# Tuning a minibinder against methylated-DNA--protein-cysteine methyltransferase

The target is methylated-DNA--protein-cysteine methyltransferase from Methanothermobacter thermautotrophicus.

Target sequence: MKQFECMYTLINIHEAETFKCMYTLMHPLIDIGVVWGDDGVTAIILLEGVKKYSNDSSPPMAIKKLLDSIRMFLDGCEVDFDLSVLDFGGCTEYQRRVLDVVSSIPRGSTLTYSEVAARAGGSPRSAAGALSRNPFPLVIPCHRVIRSDGNAGGYQGGVKLKKRLLEMEGVSLEGQ

Starting minibinder sequence: SIVQRKIAESIKEIQEFSQKDKPKELLEKTKKLLEEYKDEMIPNQLYKVLYYVGEWIMFVMEEGKDKELLKELKEVAERIMRLIQEKYEEAKRQ

This is the structural model for those sequences.
């Protein structure tokens, strides 16, 4: 029986300079990378394969807590993520408005791209573009945004993962 | 978009080269991807590629045998990090 492992990977290219740190979580659904810096988490990365190796670096407690929350989420638990650890500094003002609307979609619910655009501004296409650039998938639940015809639409982790996440949350996609 | 689909396919190929322990092919595909699509890539795509390049920097460094490959992998990683910073700075100006 395989157990879940939380593996931490530090990528240090320039020892004397400021660098990004990445920590990984291995999970049967999808492997996750978390990138963090001085101002918090800068990206959550959906990875399709992480090689095992030892690393004795420990993440800050806030990052470890976030990784634990992501693991619980992928296990199917309802999780209330702490968004205060996220660094939105790389987002445009429009993208931030789109992400704010999406962050309010509760588990088990969806919005269409049109409905997101109605609340955030722009068009369904510009909202889809902003969501395709979501720095924090899972934590900002862009998988909960679907097409008006009921089709899942695209997803950073692929349509198969998006459908699996929605199914896990109790959402039925009849118009697939 | 068509461009975003091609970027995603290229990243999947890079991931596949990593899984097959083919770091030279990973390096060459990464260079080609950046040459062709760096302006259209978003930070999360760049971080994905950086992860796989960084993974092989560590493996090649531990083996200690192919110094030219290690040098090239490090150069590409530095290029990716500069691109990510540029994307973030562009976003702040908007």
């Amino acid at each position: 029986m395989k157990q879940f492992e939380c593996m931490y990977t530090l990528i240090n290219i320039h020892e004397a300079e400021t660098f990004k740190c990445m920590y990984t979580l291995m999970h049967p659904l999808i492997d996750i990378g978390v990138v963090w810096g001085d101002d918090g988490v800068t990206a959550i990365i959906l990875l399709e394969g992480v090689k095992k190796y030892s690393n004795d670096s420990s993440p800050p407690m806030a990052i470890k807590k976030l990784l634990d929350s992501i693991r619980m989420f992928l296990d199917g638990c309802e999780v209330d993520f702490d968004l205060s650890v996220l660094d939105f500094g790389g987002c445009t003002e429009y993208q931030r408005r789109v992400l704010d609307v999406v962050s309010s979609i509760p588990r088990g619910s969806t919005l269409t791209y049109s409905e997101v655009a109605a609340r955030a501004g722009g068009s369904p296409r510009s909202a889809a573009g902003a969501l395709s650039r979501n720095p924090f998938p899972l934590v900002i639940p862009c998988h909960r945004v679907i097409r008006s015809d009921g089709n899942a639409g695209g997803y950073q982790g692929g349509v198969k993962l998006k459908k699996r996440l929605l199914e896990m949350e109790g959402v039925s996609l009849e118009g697939q | 978009s068509i461009v975003q689909r091609k970027i995603a396919e290229s990243i999947k190929e890079i991931q596949e080269f990593s899984q097959k322990d083919k770091p030279k092919e990973l390096l060459e595909k990464t260079k080609k991807l950046l040459e062709e699509y760096k302006d259209e890539m978003i930070p999360n795509q760049l971080y994905k590629v950086l992860y796989y390049v960084g993974e092989w920097i560590m493996f090649v460094m531990e083996e200690g045998k192919d110094k030219e490959l290690l040098k090239e992998l490090k150069e590409v990683a530095e290029r990716i990090m500069r691109l990510i910073q540029e994307k973030y700075e562009e976003a702040k100006r908007q």

All the structures and binding outcomes here come from computation, and none has been measured.

## Helix 1 and the edge of the interface

Which way does affinity move with S18A+K20E+K74E? The binder's S18, on helix 1, hydrogen-bonds through its backbone to target K51, while its K20 and K74 have no steady partner on the target.

Sharply downward, the prediction says, and the binder no longer settles into a reliable pose. Turning two lysines into glutamates makes it considerably more negative, which may matter, but the effects of the three substitutions can't be separated. The starting design remains the running best.

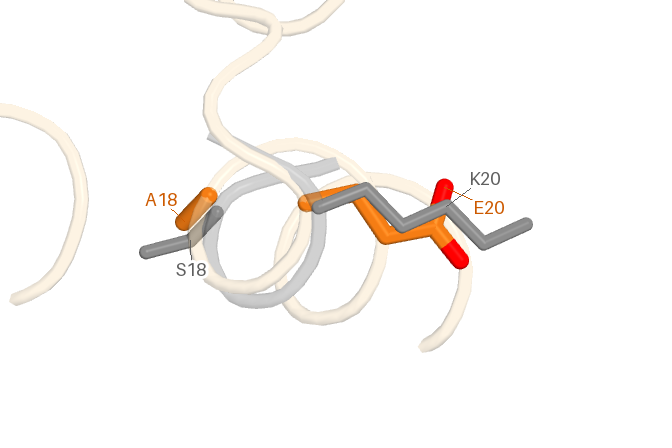
S18A and K20E with the earlier binder overlaid on the new pose; close-ups show old side chains in gray, new ones in orange and any target residues in blue. These views use one predicted model apiece and draw its polar contacts as dashes; the text goes by what most predictions agree on, which may be fewer bonds.

## Helix 3 and the target's strands

What happens to binding with K48V? The binder's K48 lies against target I45 and hydrogen-bonds to the backbone of target L46.

It is predicted to go up. V48 gives up the hydrogen bond but touches both I45 and L47 on the target. A compact, nonpolar side chain probably suits this greasy strand better than a long, charged one. K48V is carried forward.

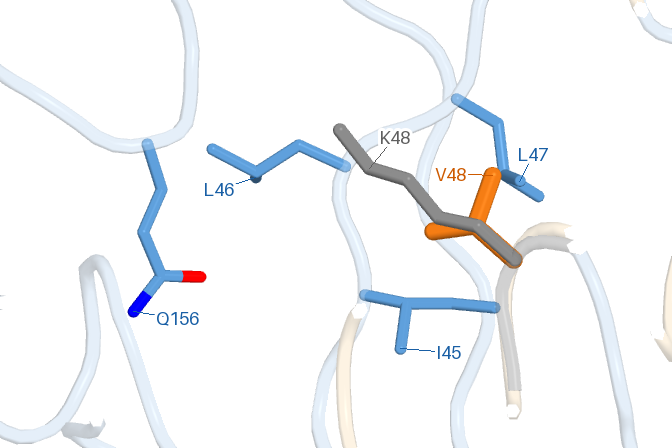
K48V beside target I45, L46 and L47.

Next comes N44P+M58V. The binder's N44 hydrogen-bonds to the backbones of target I44 and P135, and its M58 only grazes target L10. Does binding drop?

No, modelled binding climbs. P44 rests against target R133 and Q156, and V58 meets target Y53. Proline often fits well at the start of a helix, and valine has less flexibility to lose than methionine, so either could be helping. Both join the running best.

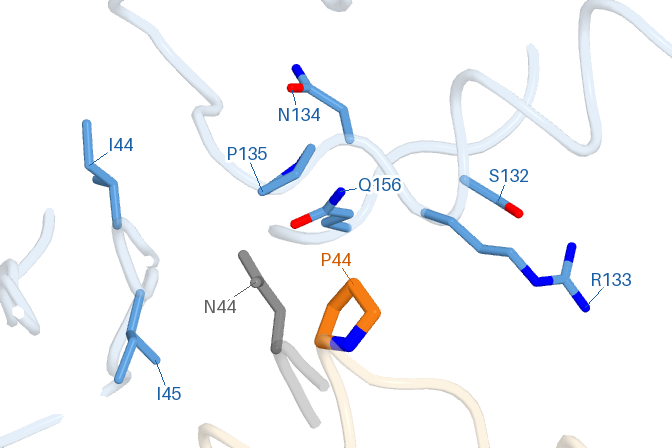
N44P among target I44, R133, P135 and Q156.

P44N undoes one of those substitutions, removing the proline that touches target R133 and Q156. Is this a stronger binder, a weaker one, or no change?

Essentially no change is predicted. The pose shifts, and N44 regains its bonds to the backbones of target I44 and P135. The two residues seem about equally useful here, which points to M58V as the likelier source of the previous gain. The running best keeps P44.

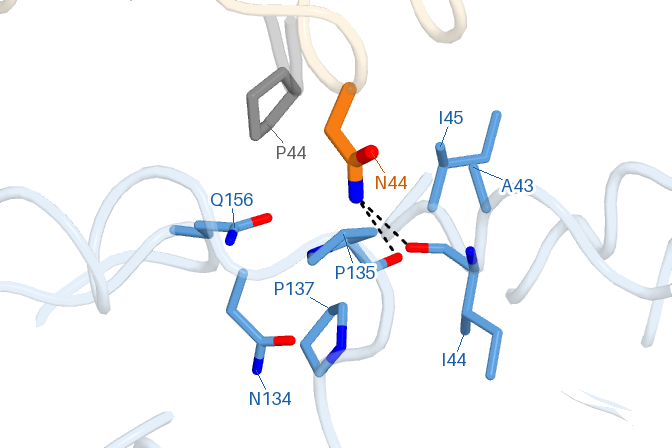
P44N with target I44, I45, P135 and Q156.

## The loops around the target's strands

Does Y52A+K92Y cost us any binding? The binder's Y52 leans on target L47 and hydrogen-bonds to the backbone of target G49, while its K92 bonds to the backbone of target G89.

Yes, a great deal of predicted binding is lost. A52 makes no lasting contact, and the binder takes a different pose, with Y92 against a patch that includes target Y113, L131 and Y155. Losing the ring at position 52 may remove an anchor, or the new ring may favor another site. Neither substitution is kept.

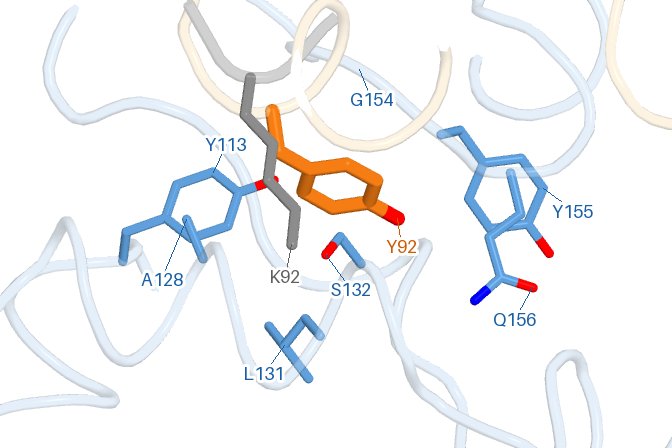
K92Y near target Y113, L131 and Y155, with the earlier binder overlaid on the new pose.

The binder's P43, at the start of helix 3, has no regular contact with the target. In which direction does P43R move affinity?

Downward, by the computation. R43 reaches the backbone of target G90, but the pose shifts: binder I42 leaves target S132, and binder P44 leaves target R133. With these neighbors, accommodating arginine seems to cost more than its hydrogen bond returns, and the running best stands.

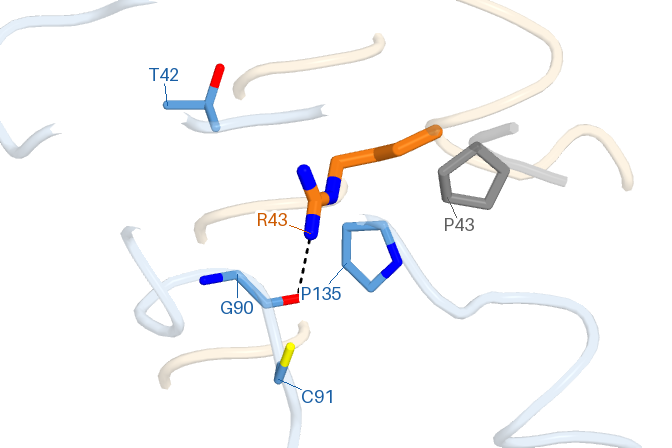
P43R alongside target T42, G90, C91 and P135.

What becomes of binding with Q15Y? In the running best, Q15 only brushes target E48 and G49.

It is expected to fall a long way. Y15 sits more fully against those same residues, but the salt bridge from binder K12 to target E48 disappears, as does the packing of binder Y52 against target L47. The bulky ring plausibly disturbs its neighbors' hold on this loop, so Q15 stays.

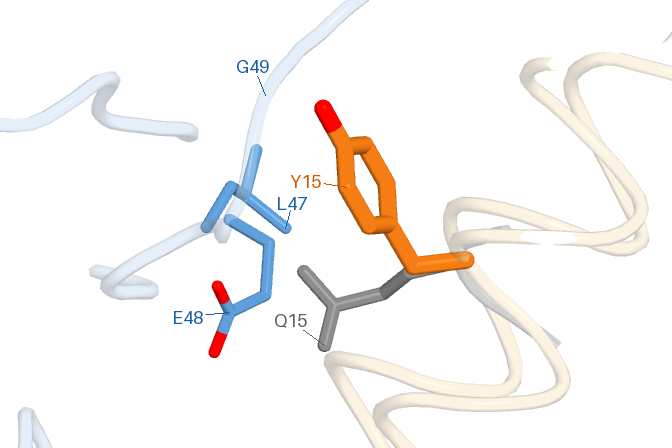
Q15Y next to target L47, E48 and G49.

Consider K12R+K92L, which replaces the lysine paired with target E48 and the lysine bonded to the backbone of target G89. Does binding drop?

Yes, predicted binding drops steeply, and no dependable pose emerges. Leucine's side chain cannot donate a hydrogen bond, and arginine presents its charge with a different geometry, but without a pose these are only possible explanations. Both lysines stay.

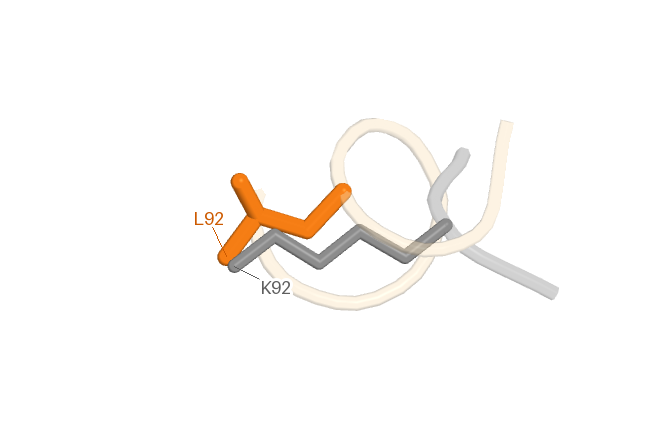
K92L, with the earlier binder superimposed on the new pose.

Where does S18A+I42Y+Y51V belong: stronger, weaker or unchanged? The binder's S18 bonds to target K51, its I42 touches target S132 and R133, and its Y51 covers target M22, T24, L47 and V50.

Much weaker, in the model. A18 hardly reaches target K51, Y42 holds only target R133, and V51 retains just target M22 and L47. Valine is probably too small to cover the patch under the tyrosine, though the other substitutions may share the blame. The design is set aside.

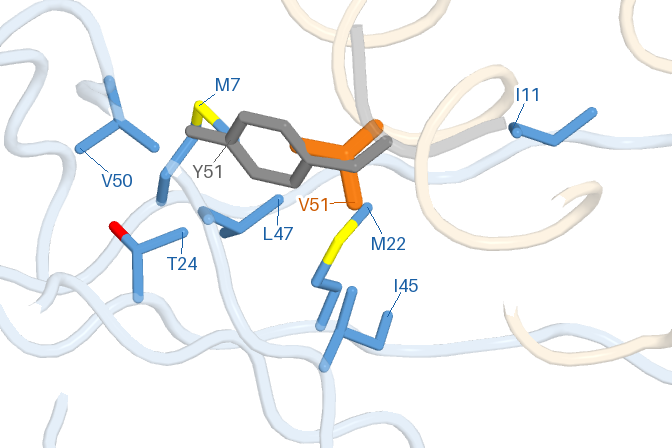
Y51V facing target M22, T24, L47 and V50.

## The start of helix 3 and its aromatic face

Is there a binding cost to I42S+P43R+P44N? In the running best, I42 touches target S132 and R133, P43 has no steady partner, and P44 meets target R133 and Q156.

No, the design gains predicted binding. The pose shifts, leaving S42 just skimming target R133. R43 hydrogen-bonds to both the side chain and backbone of target T42, N44 bonds to the backbones of target I44 and P135, and binder Y47 gains packing against target T42.

P43R alone is unfavorable and P44N alone is neutral, so context appears to matter. A smaller residue before the arginine, or the loss of proline after it, may let it reach target T42. This becomes the running best.

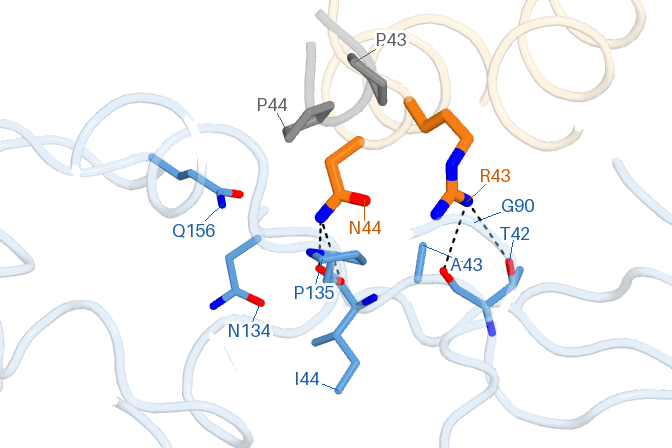
P43R and P44N with target T42, I44, G90 and P135.

Which way does Y51H+E63Q take affinity? The binder's Y51 still spans target M22, T24, L47 and V50, and its E63 makes no consistent contact.

Nowhere much; computed affinity stays put. H51 keeps all of those partners except target T24, and Q63 remains unengaged. Set beside the design containing Y51V, this suggests that a smaller flat ring can do most of tyrosine's job. The running best is unchanged.

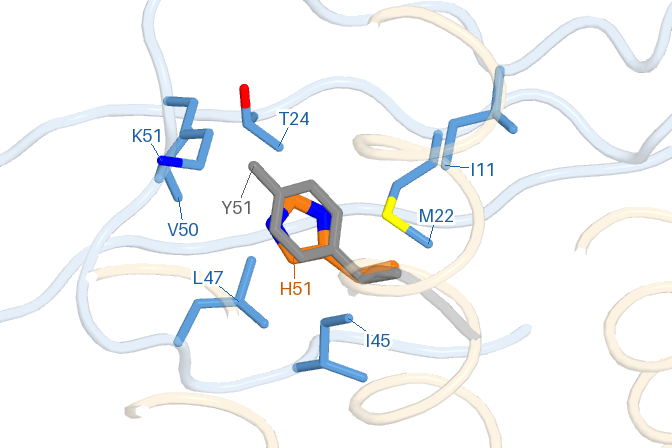
Y51H amid target M22, T24, L47 and V50.

## Helices 3 and 4 side by side

What does G54I+A91I do to binding? The binder's G54 has only a glancing contact with target I13, and its A91 sits against target G90 and C91.

Predicted binding goes down. I54 reaches target T9 and I11, and I91 adds target T92, but binder Y47, Y88 and Q94 lose their packing against target T42, D87 and T92, respectively. The extra bulk may prop apart surfaces that small residues allow to meet. Neither isoleucine is kept.

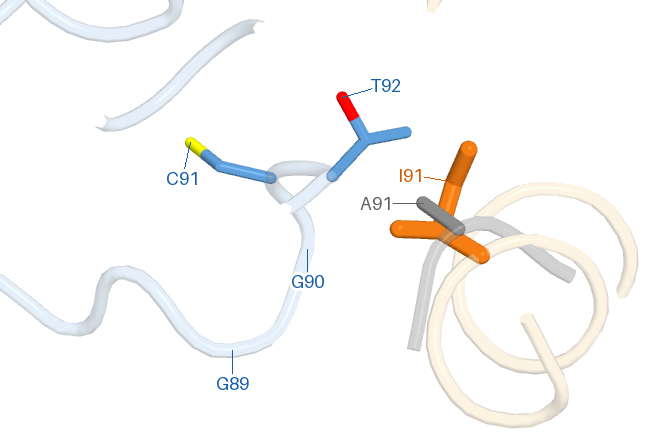
A91I by the target loop from G89 to T92.

Now judge V53A+M61V+Y88L. The binder's V53 and M61 have no stable target contacts, whereas its Y88 hydrogen-bonds to target D87 and lies along target G89 and G90. Does binding drop?

Yes, it drops in the prediction. L88 scarcely meets target G90, and binder A91 loses the same loop. Leucine lacks both the hydroxyl and the flat face of tyrosine, a likely cause, although A53 and V61, still without target contacts, could affect the binder's own fold. None is carried forward.

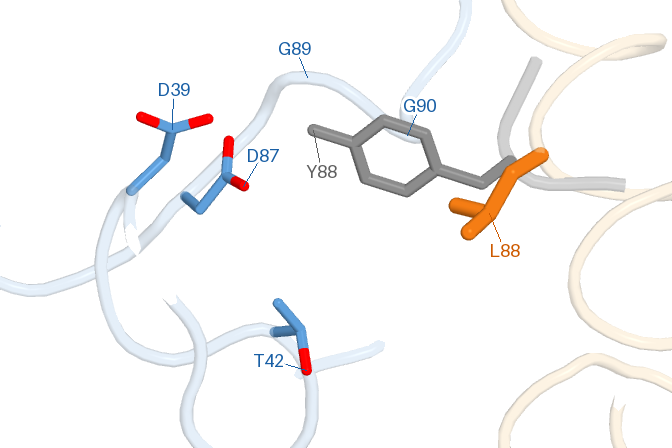
Y88L opposite target D87, G89 and G90.

Should D39E+V48K+W56Q be filed as stronger, weaker or no different? Of the three binder residues, only V48 steadily touches the target, at I45 and L47.

Far weaker, as modelled, with no trustworthy pose. Returning a charge to that nonpolar patch is a reasonable suspect given the K48V result. Still, the starting design docks with K48, so the other substitutions or the altered surroundings probably contribute. The running best holds.

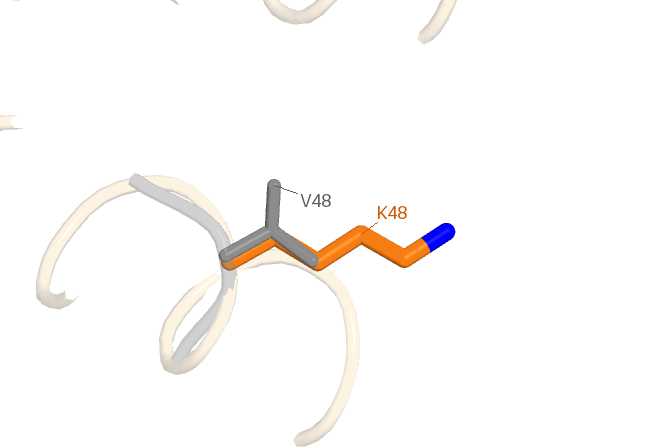
V48K, with the earlier binder laid over the new pose.

Do we give up any binding with Q94K? The binder's terminal residue, Q94, rests on target T92.

No, predicted binding holds about level. K94 touches the same threonine, suggesting that either long polar side chain can serve at the chain's end. Q94 is retained.

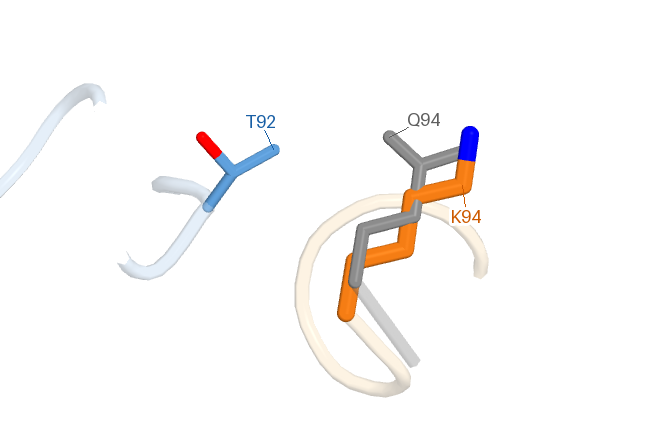
Q94K beside target T92.

## Around target T42 and P135

Where does affinity head with N44Q? The binder's N44 bonds to the backbones of target I44 and P135 and nestles against target I45.

It is predicted to stay about where it is. Q44 keeps the bond to target I44 and finds others to target Q156 and the backbone of target N134. This site seems to offer enough polar partners for an amide of either length. The running best keeps N44.

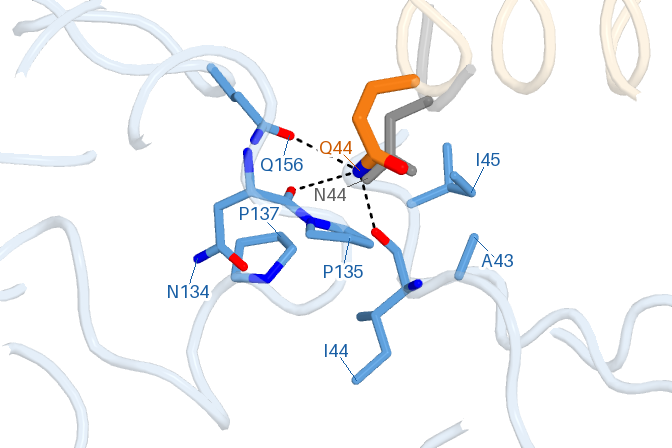
N44Q among target I44, N134, P135 and Q156.

What happens to binding in S18A+R43P? The binder's S18 now touches target K51 only lightly, while its R43 hydrogen-bonds to target T42.

It is expected to go down. The pose shifts, A18 grazes target V50 and K52, and P43 has no steady partner. Losing the bonds to target T42 looks the likelier cause, though this pair alone cannot establish that. Neither substitution is adopted.

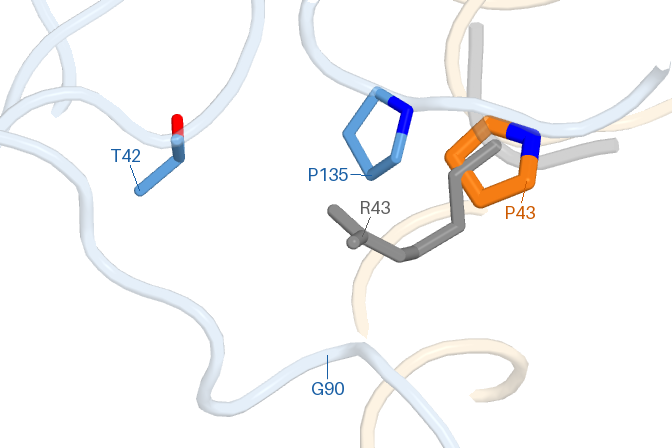
R43P, from the S18A+R43P design, with target T42, G90 and P135.

Take R43P by itself, removing the same arginine from target T42 while leaving binder S18 in place. Does binding drop?

Yes, computed binding drops. P43 makes no lasting contact, binder Y47 comes off target T42, and binder Y88 loses target D87. This isolates the arginine's value when it sits between S42 and N44, where it probably helps seat both helices 3 and 4. R43 stays.

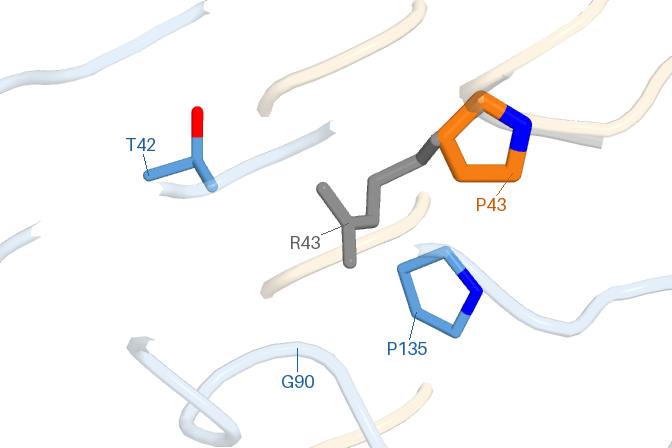
R43P alone, near target T42, G90 and P135.

## The whole interface

The best design overall differs from the start by I42S+P43R+K48V+M58V. It is predicted to bind far better, and its interface is modelled with confidence.

Its sequence: SIVQRKIAESIKEIQEFSQKDKPKELLEKTKKLLEEYKDEMSRNQLYVVLYYVGEWIVFVMEEGKDKELLKELKEVAERIMRLIQEKYEEAKRQ

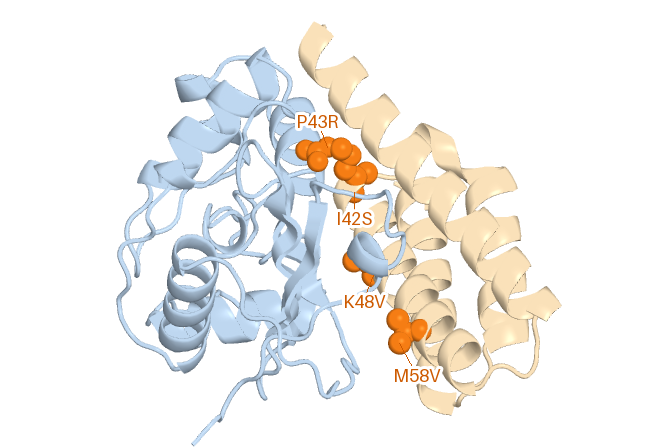
The final complex, with the target in pale blue, the binder in pale orange and the side chains that differ from the start as orange spheres.

Against this target, the predictions favor a helix with a nonpolar face laid across the strands. That means binder Y47 over target V35, A43 and I45, a small hydrophobic residue at binder position 48, and a ring, tyrosine or histidine, at 51. Valine at binder position 58 also appears helpful, although the final contacts don't explain why.

Around that core, they favor well-placed polar groups. Binder R43 bonds to target T42 when flanked by S42 and N44, while position 44 accepts either amide. Binder Y52 reaches the backbone of target E48, and binder Y88 bonds to target D87 while lying on the adjacent glycines. At the rim, binder K12 and D21 pair with the opposite charges of target E48 and K51.

The predictions argue against lysine at binder position 48, tyrosine at 15, and arginine at 43 between I42 and P44. Less certainly, because those substitutions come in groups, they also disfavor stripping the rings from binder positions 51, 52 or 88, adding bulk at 54 and 91, and replacing K92 with a large hydrophobic residue.